Client: The target is the FecR protein domain-containing protein from unclassified Acidobacteriota. Its sequence, which may be one domain of it, is: MTSIQPATVPSAAVLSTWQSHTWDNGISLTQVSALDRVFVRTRNSLYEIIVSSPASGDVLVRGGEFFPEFTSARVAGATLGGSFLKLRSIHVGFRLELSLGQSFVLTSPVERIDVATDVSVSG
The starting binder is a nanobody, numbered sequentially along the chain: QVQLQESGGGLVQAGGSLRLSCAASGTILSSDEMGWYRQAPGKEREFVAAISYGGSTKYADSVKGRFTISRDNAKNTVYLQMNSLKPEDTAVYYCAVIRFSPDGDAAIYYWGQGTQVTVSS

This is the structural model for those sequences.
């Protein structure tokens, strides 16, 4: 289980602050294997995310008020709620955006990320 | 389930005006906000304006004073009056319904297919 430490979050998402942010406080879905589980805790919710396709960000997600059972979604990325989105990633201090076709869910800021890999596969 | 249909886009000369409309169907809650986003070619989605059920409004700085959002709660319809249009306003405009979870920990955004606005110089 990999825990991600909190980091400084920009006060505003403008091009210069977005480009200069180090992005060391989270994980890109391209860094995980298919069927890895990612646990994302926000202030009031725990999201369990099973990564179906790391390249596209396709997942199954359960948790919070909008996902009472595992639901197909895509990790669109990390955002502060404005125009900018760090694609296919989840970062502490940022909101998680999950795409559902013609809709998307935006969480409260992520407080903790834990990644679980199947130890029998990693061997 | 919420479905959204935008209309009113088109081609207009700089300095001109357009009025966008968006009708929402399905269940709309009195706590839902409605709004507009836009996306220009090669750029990320940008917030434009939002309005609560009670009429409180928010605007992006780039459109304040030129754009006015309004809402007809009886028809579940949101409007965007766009005046003093500039070439940089050229984008696909998306209507949105924003529904907050009861504990405020998340929101779900529903949006439509979009309507093209092109402002020529």
């Amino acid at each position: 289980m990999t825990s991600i430490q909190p980091a400084t979050v920009p006060s505003a998402a403008v091009l210069s602050t977005w480009q200069s942010h180090t992005w060391d406080n989270g994980i890109s879905l391209t860094q995980v294997s298919a069927l890895d589980r990612v646990f994302v805790r926000t202030r009031n919710s725990l999201y369990e995310i099973i990564v179906s396709s790391p390249a596209s960000g396709d997942v199954l997600v359960r948790g919070g008020e909008f996902f009472p059972e595992f639901t197909s979604a895509r990790v669109a990325g990390a955002t502060l709620g404005g125009s900018f989105l760090k694609l296919r990633s989840i970062h502490v201090g940022f909101r998680l955006e999950l795409s559902l076709g013609q809709s998307f869910v935006l969480t409260s800021p992520v407080e903790r990320i834990d990644v679980a890999t199947d130890v029998s596969v990693s061997g | 389930q919420v479905q959204l249909q935008e209309s009113g886009g088109g081609l207009v000369q700089a300095g001109g005006s357009l009025r966008l409309s968006c009708a929402a169907s399905g269940t709309i809650l009195s706590s839902d906000e409605m709004g507009w986003y836009r996306q220009a070619p090669g750029k990320e989605r940008e917030f434009v304006a939002a309005i609560s059920y009670g009429g409180s409004t928010k605007y992006a700085d780039s459109v304040k004073g030129r754009f006015t959002i309004s809402r007809d709660n009886a028809k579940n319809t949101v409007y965007l009056q766009m005046n003093s249009l500039k070439p940089e306003d050229t984008a696909v405009y998306y209507c949105a319904v924003i529904r907050f979870s009861p504990d405020g920990d998340a929101a779900i955004y529903y949006w439509g297919q979009g309507t093209q606005v092109t402002v020529s110089s």
Every structure and every verdict here is computed by a prediction model; none is a laboratory measurement, so whether any of these designs really binds is unknown.

Client: The first step is p.Tyr110Pro, near the end of the binder's long third loop, CDR3. How does it fare?

Consultant: It is a large predicted loss, so the starting design remains the parent. In the parent, Tyr110 lies against the target's Ser103, and its neighbours Tyr109 and Trp111 pair backbone to backbone with the target's Phe104 and Gln102. With proline, the model no longer settles on a trustworthy placement, so no new contacts can be read. A likely reason is that proline is rigid and lacks a backbone N-H, which suits a paired stretch poorly.

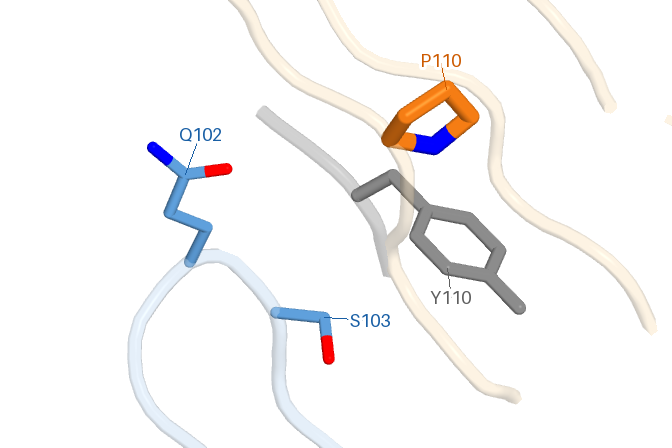
Close-up of p.Tyr110Pro with the target's Gln102 and Ser103; the old side chain is gray, the new one orange and the target residues blue. Here and below, any dashes link polar atoms that lie close in one sampled model; some don't hold up in repeat predictions, and the text doesn't count them.

Client: The next step moves to the front half of CDR3, with p.Ser101Pro. What does proline do there?

Consultant: The variant is expected to be a much weaker binder, and the parent is unchanged. Ser101 is a small residue resting against the target's Glu65 and Phe66. The proline version has no reliable predicted placement, so its contacts are unknown. Proline's stiffness may stop the loop from taking the shape it needs here.

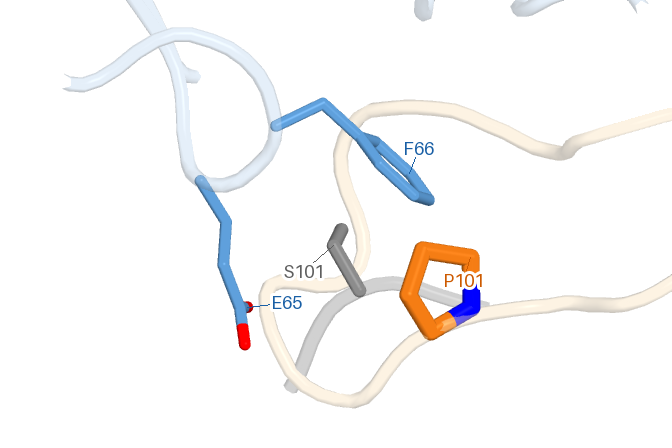
Close-up of p.Ser101Pro with the target's Glu65 and Phe66.

Client: Same position, different chemistry: p.Ser101Trp puts a large aromatic beside Glu65 and Phe66. Is that better or worse?

Consultant: Far worse, by prediction; the parent stays. An aromatic might be hoped to stack on Phe66, but the model finds no dependable arrangement for the complex. The plainest inference is size: serine fits closely there, and tryptophan is probably too bulky.

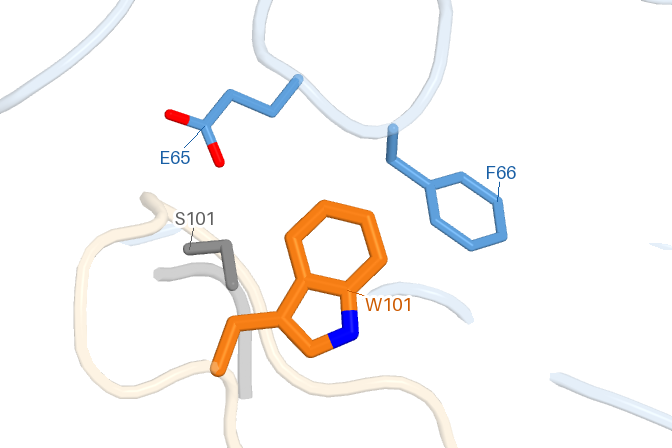
Close-up of p.Ser101Trp with the target's Glu65 and Phe66.

Client: This step pairs two substitutions in CDR3, p.Phe100Val/p.Tyr109Glu. What happens?

Consultant: Together they are predicted to weaken binding greatly, and the parent is kept. Phe100 has only a marginal contact with the target's Phe66. Tyr109 does more: its backbone pairs with Phe104, and its side chain covers Phe104 and Leu106. The double variant has no placement worth reading. Setting a charged glutamate against two greasy residues is a plausible cause, but the step cannot separate it from the change at 100.

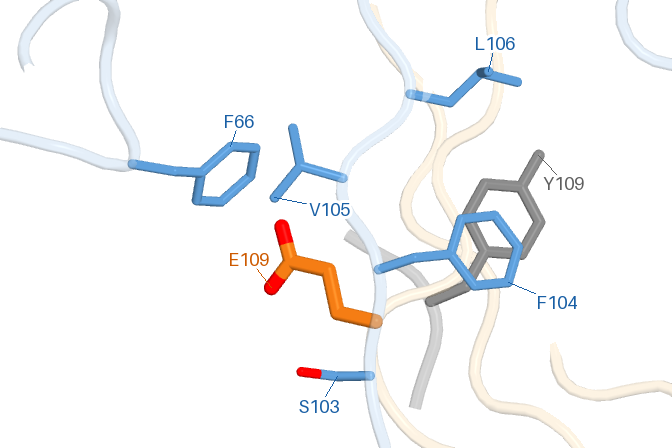
Close-up of p.Tyr109Glu, laid onto the parent's pose, with the target's Phe66, Ser103, Phe104, Val105 and Leu106.

Client: Back to position 101, with p.Ser101His. Does a mid-sized, polar ring do any better next to Glu65?

Consultant: No, this is another large predicted loss, and the parent stands. Histidine could in principle interact with an acidic neighbour, yet the model cannot place the variant with confidence. As with tryptophan, the added bulk is the simplest suspect.

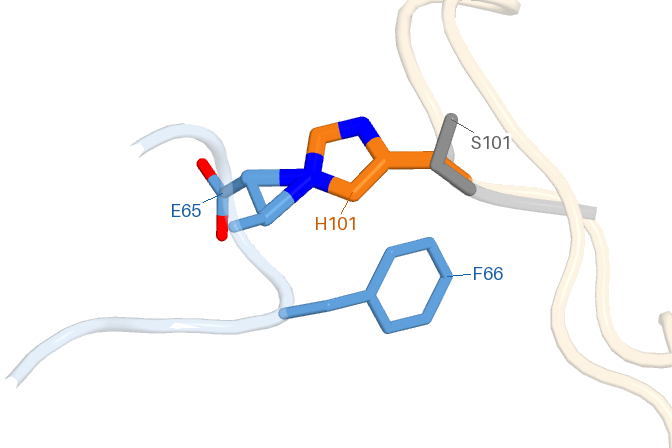
Close-up of p.Ser101His with the target's Glu65 and Phe66.

Client: Now p.Ile108Leu, in the second half of CDR3. The two side chains are equally greasy and differ only in where they branch. Does that matter?

Consultant: It does: this is a predicted gain, and the Leu108 design becomes the parent. Ile108 packs against the target's Phe66, Ser103 and Val105. Leu108 keeps the two greasy partners, Phe66 and Val105, and gives up the polar Ser103. Leucine's shape perhaps fits that greasy pair better, though the contact list alone doesn't prove it.

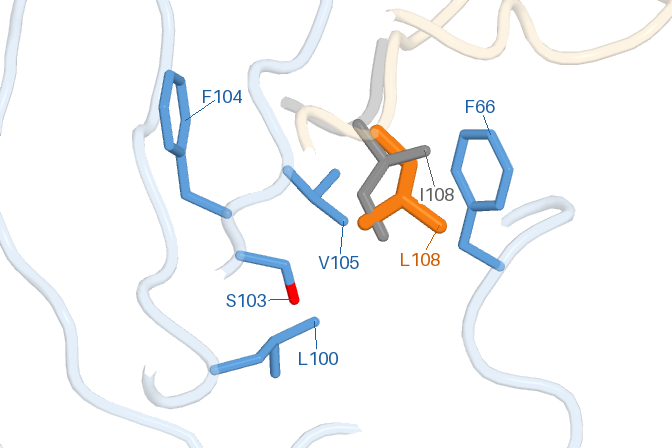
Close-up of p.Ile108Leu with the target's Phe66, Leu100, Ser103, Phe104 and Val105.

Client: From that parent, the next step is p.Asp105Gln/p.Leu108Asn. Both new side chains are polar and uncharged. How do they do?

Consultant: The pair is expected to bind much more weakly, so the parent with Leu108 carries on. Asp105 is a busy residue: its side chain hydrogen-bonds to the target's Thr42, Ser45 and Ser108 and to the backbone of Asn44, while its own backbone pairs with Ser108. Leu108 covers Phe66 and Val105. The variant's placement is too uncertain to show what survives. Losing a negative charge at 105 and a greasy side chain at 108 could each hurt, and the step does not say which matters more.

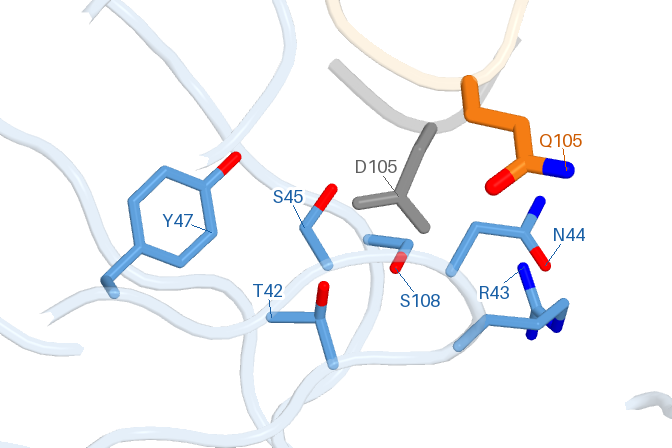
Close-up of p.Asp105Gln, laid onto the parent's pose, with the target's Thr42, Arg43, Asn44, Ser45, Tyr47 and Ser108.

Client: What if the side chain at 109 is removed altogether, with p.Tyr109Gly?

Consultant: Binding is predicted to stay about the same, and with no gain to carry forward the parent is retained. Gly109 still pairs through its backbone with the target's Phe104, but the packing on Phe104 and Leu106 is gone. The binder also shifts on the target, and Ser101 and Pro102 lose their contacts with Glu65 and Phe66. That so much contact can go at so little predicted cost suggests the tyrosine side chain contributes little overall; the contacts do not show what makes up for it.

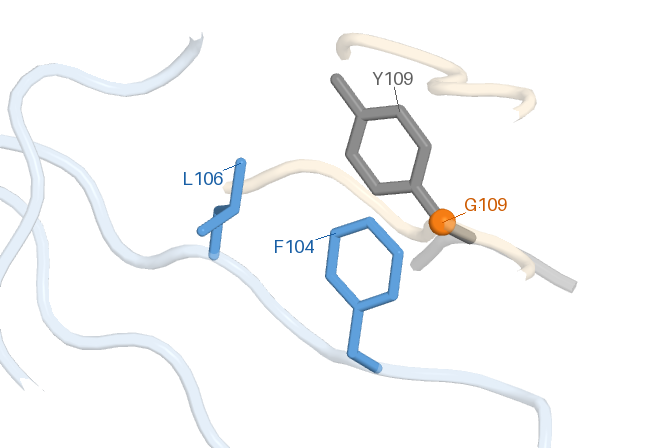
Close-up of p.Tyr109Gly with the target's Phe104 and Leu106.

Client: The next step is p.Arg99Ser, at the start of CDR3. It swaps a long, positively charged side chain for a short polar one. What is the verdict?

Consultant: A predicted loss, though not one of the large ones; the parent stays. The contacts do not explain it. Arg99 only grazes the target's Phe66, and so does Ser99. Any benefit from the arginine must come from something the contact list does not capture.

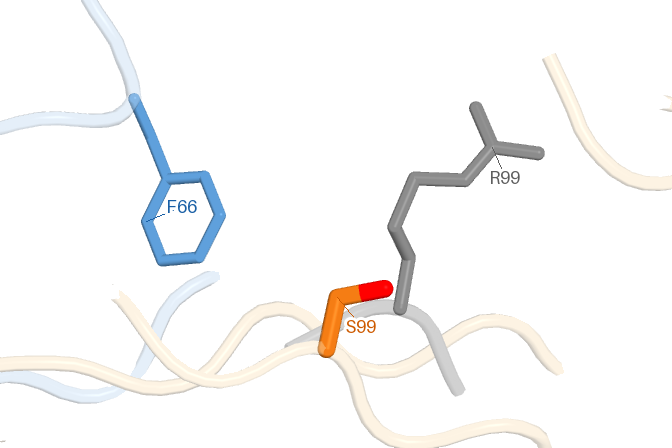
Close-up of p.Arg99Ser with the target's Phe66.

Client: Two aromatics come next, p.Phe100Trp/p.Leu108Phe. Does more ring surface help near Phe66?

Consultant: It is predicted to weaken binding greatly, and the parent is kept. Here the contacts can be read, and they look deceptively good. Phe108 touches Phe66 and Val105 as Leu108 did and adds Ser103, while the framework residue Glu46 gains a contact with the target's Ser83. In exchange, Tyr110 lets go of Ser103. Trp100, like Phe100, makes only a marginal contact with Phe66. The extra bulk may strain the fit, but neither substitution can be blamed alone.

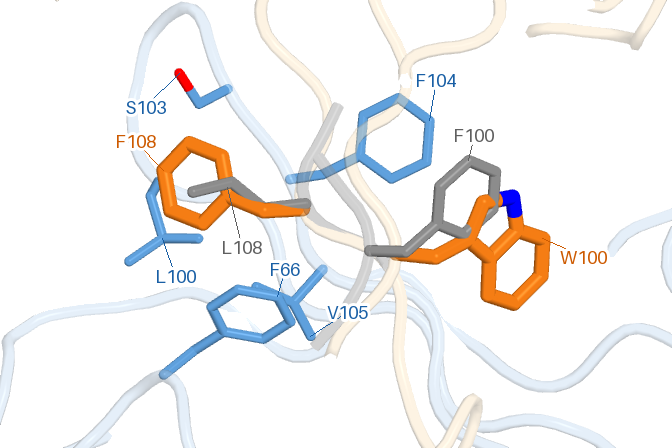
Close-up of p.Phe100Trp/p.Leu108Phe with the target's Phe66, Leu100, Ser103, Phe104 and Val105.

Client: Position 101 again: p.Ser101Gln offers a longer side chain that can hydrogen-bond. What does the model make of it?

Consultant: The variant is expected to be a weaker binder, by a plain rather than a large margin, and the parent does not change. Gln101 still rests on Glu65 and Phe66, and its side chain gains a hydrogen bond to the backbone of Glu65. Elsewhere, the backbone of the binder's Gly104 picks up one to the target's Arg43. So the added bonds do not pay off in the prediction. One possible reason is that a long, flexible side chain is costly to hold in a place that suits a small one.

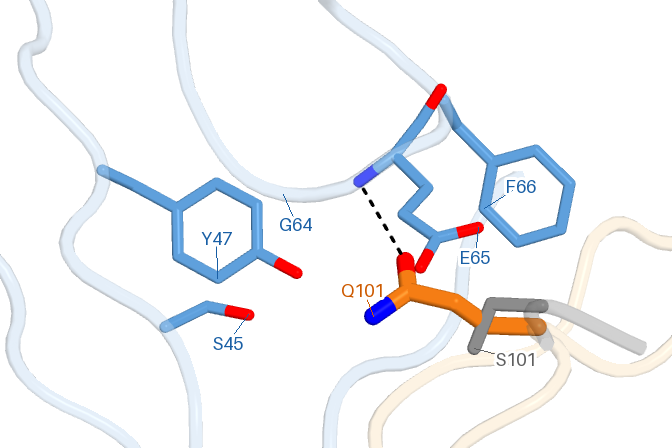
Close-up of p.Ser101Gln with the target's Ser45, Tyr47, Gly64, Glu65 and Phe66.

Client: The next step is p.Ser101Ala/p.Tyr109Ile: a small side chain without a hydroxyl at 101, and a greasy one without a ring at 109. Where does that land?

Consultant: It is predicted to strengthen binding, and the parent now carries Ala101, Leu108 and Ile109. Ala101 keeps the contacts with Glu65 and Phe66. Ile109 keeps the backbone pairing and packing with Phe104 but drops Leu106. Both residues suit their surroundings, one by being small and the other by being greasy, yet the credit belongs to the pair, since neither is tried alone.

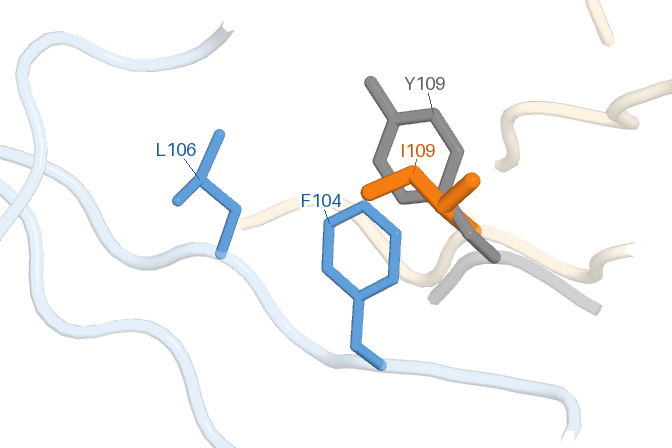
Close-up of p.Tyr109Ile with the target's Phe104 and Leu106.

Client: On this parent, p.Asp105Asn keeps the size of the side chain almost exactly and removes its charge. Is that tolerated?

Consultant: No, it is a large predicted loss, and the parent holds. Before the change, the Asp105 side chain hydrogen-bonds to the target's Thr42, Ser45 and Ser108 and to the backbone of Asn44 and Ser45, and it packs on Arg43 and Asn44. Asn105 keeps the backbone pairing with Ser108 and packs on that residue, and its backbone gains a hydrogen bond to Arg95, but the side chain's whole set of hydrogen bonds disappears. With size nearly constant, the negative charge is probably what holds this network together.

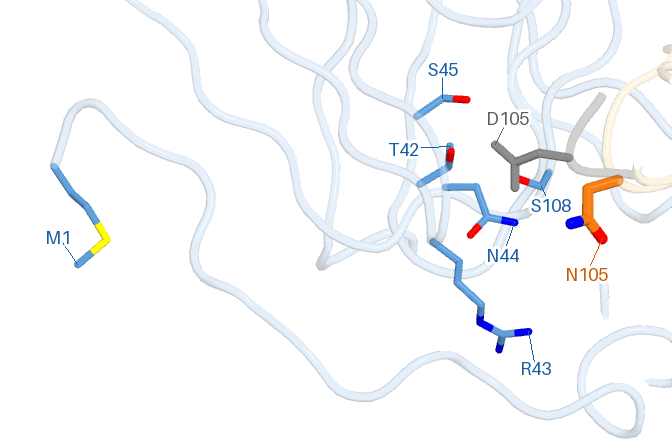
Close-up of p.Asp105Asn with the target's Met1, Thr42, Arg43, Asn44, Ser45 and Ser108.

Client: And p.Leu108Val, which is still greasy but one carbon shorter?

Consultant: By prediction it is much the weaker binder, and the parent stays as it is. Leu108 packs on Phe66 and Val105; with valine, the model gives no placement firm enough to read. Greasiness alone seems insufficient here, and valine may simply be too short to fill the space.

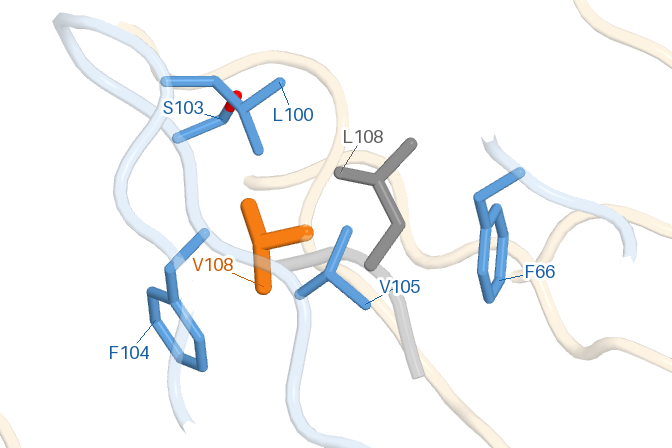
Close-up of p.Leu108Val with the target's Phe66, Leu100, Ser103, Phe104 and Val105.

Client: The next step is p.Pro102Ser, which trades a rigid residue for a small polar one beside Ala101. What follows?

Consultant: A predicted gain, so Ser102 joins the parent. Pro102 merely packs against the target's Glu65. Ser102 hydrogen-bonds to Glu65 through both its backbone and its side chain, and the framework residue Glu44 gains packing on Phe84. An acidic residue is a natural hydrogen-bonding partner for a serine, which probably accounts for at least part of the improvement.

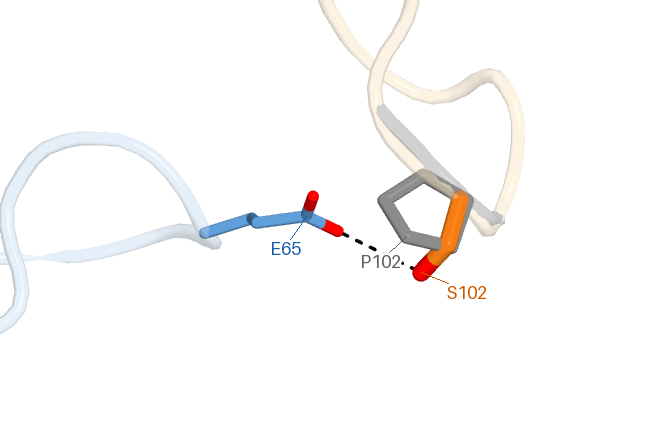
Close-up of p.Pro102Ser with the target's Glu65.

Client: Now p.Ala101Pro/p.Ile109Asp, on the parent with Ser102. How does this pair do?

Consultant: Badly: a large predicted loss, with the parent unchanged. Ala101 sits on Glu65 and Phe66, and Ile109 packs on Phe104 while pairing with its backbone. The double variant has no credible placement. Proline at 101 also fails alone in an earlier parent, and a charged aspartate is a poor match for Phe104, so either change could contribute.

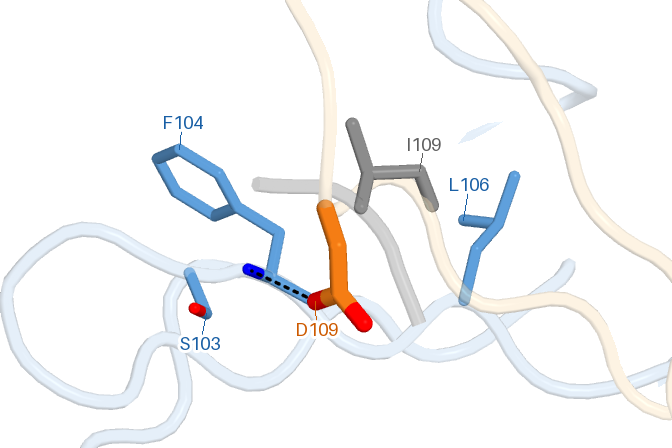
Close-up of p.Ile109Asp with the target's Ser103, Phe104 and Leu106.

Client: Another pair, p.Ala107Arg/p.Ile109Pro, falls in the stretch that pairs with the target's backbone. What is the outcome?

Consultant: It is predicted to weaken binding greatly, and the parent remains. Ala107 pairs backbone to backbone with Leu106, and Ile109 does the same with Phe104. No trustworthy complex emerges for the variant. Proline at 109 cannot offer the usual backbone N-H, and arginine brings bulk and charge at 107; the step leaves their shares unresolved.

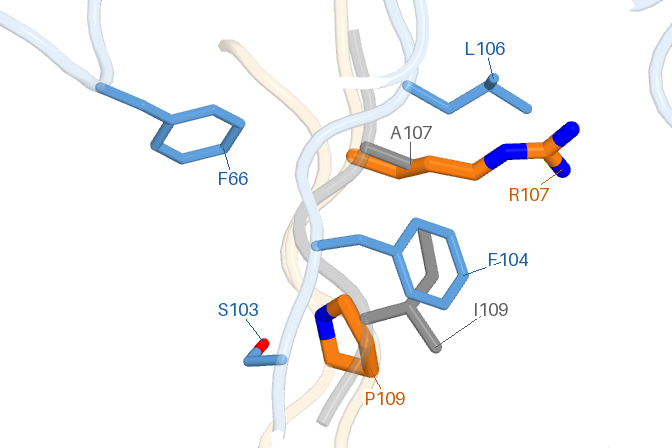
Close-up of p.Ala107Arg/p.Ile109Pro with the target's Phe66, Ser103, Phe104 and Leu106.

Client: Then p.Ala101Trp, a large aromatic at 101 in the current parent. Does the changed surrounding sequence make room for it?

Consultant: Apparently not: the variant is expected to bind far more weakly, and the parent is kept. Ala101's compact contact with Glu65 and Phe66 gives way to a complex the model cannot place reliably. Tryptophan fails here just as it does in the starting design, which again points to bulk.

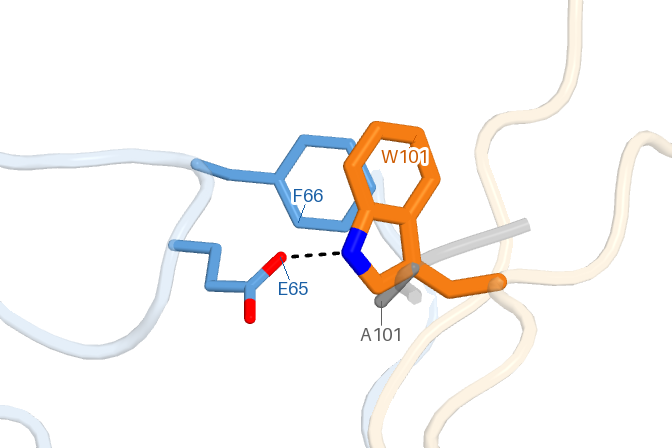
Close-up of p.Ala101Trp with the target's Glu65 and Phe66.

Client: Which design stands at the end?

Consultant: The parent from the p.Pro102Ser step, which combines p.Ser101Ala/p.Pro102Ser/p.Ile108Leu/p.Tyr109Ile. It is predicted to bind far more strongly than the start. Its sequence is: QVQLQESGGGLVQAGGSLRLSCAASGTILSSDEMGWYRQAPGKEREFVAAISYGGSTKYADSVKGRFTISRDNAKNTVYLQMNSLKPEDTAVYYCAVIRFASDGDAALIYWGQGTQVTVSS

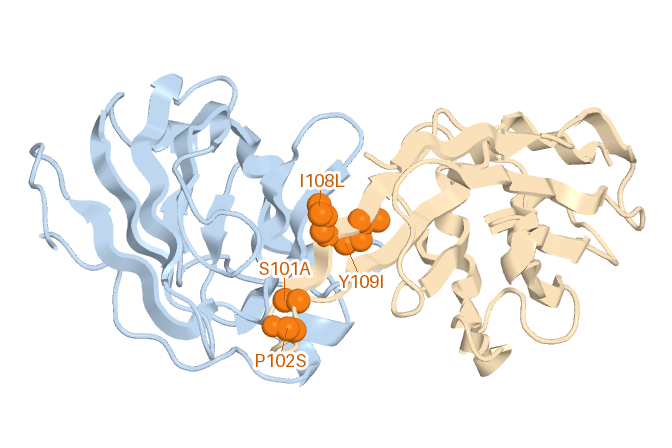
The whole final complex, with the target pale blue, the binder pale orange and the side chains that differ from the start shown as orange spheres.

Client: What, then, does this target want from a binder?

Consultant: The predictions favor a CDR3 that lies along the target's 102–108 stretch, pairing through its backbone, with a few side chains chosen closely. Asp105 looks like the polar anchor: keep its negative charge, because asparagine alone costs the hydrogen bonds to the loop around Thr42, Asn44 and Ser45, and glutamine fails as part of a pair.

Position 108 wants leucine against Phe66 and Val105. Isoleucine ranks lower and valine much lower, while asparagine and phenylalanine appear only in failed pairs. Position 101 wants something small beside Glu65 and Phe66: serine works, and alanine belongs to a winning pair, whereas proline, histidine and tryptophan are large losses and glutamine a plain one. At 102, serine is favored over proline, probably for its hydrogen bonds to Glu65.

Position 109 is more forgiving about its side chain. Glycine matches tyrosine, and isoleucine sits in a winning pair; glutamate, aspartate and proline all occur in losing pairs, so charge and proline are best avoided there, with some doubt. Proline is also a poor choice at 110. Arg99 is worth keeping, even though its contacts do not show why.

In the final model, the framework helps too: Arg45 forms a salt bridge with the target's Glu97 and packs on Phe104, and Glu44 packs on Ser83 and Phe84. Asp103 sits near Glu65 with the same charge, a possible weak spot that none of these steps tests.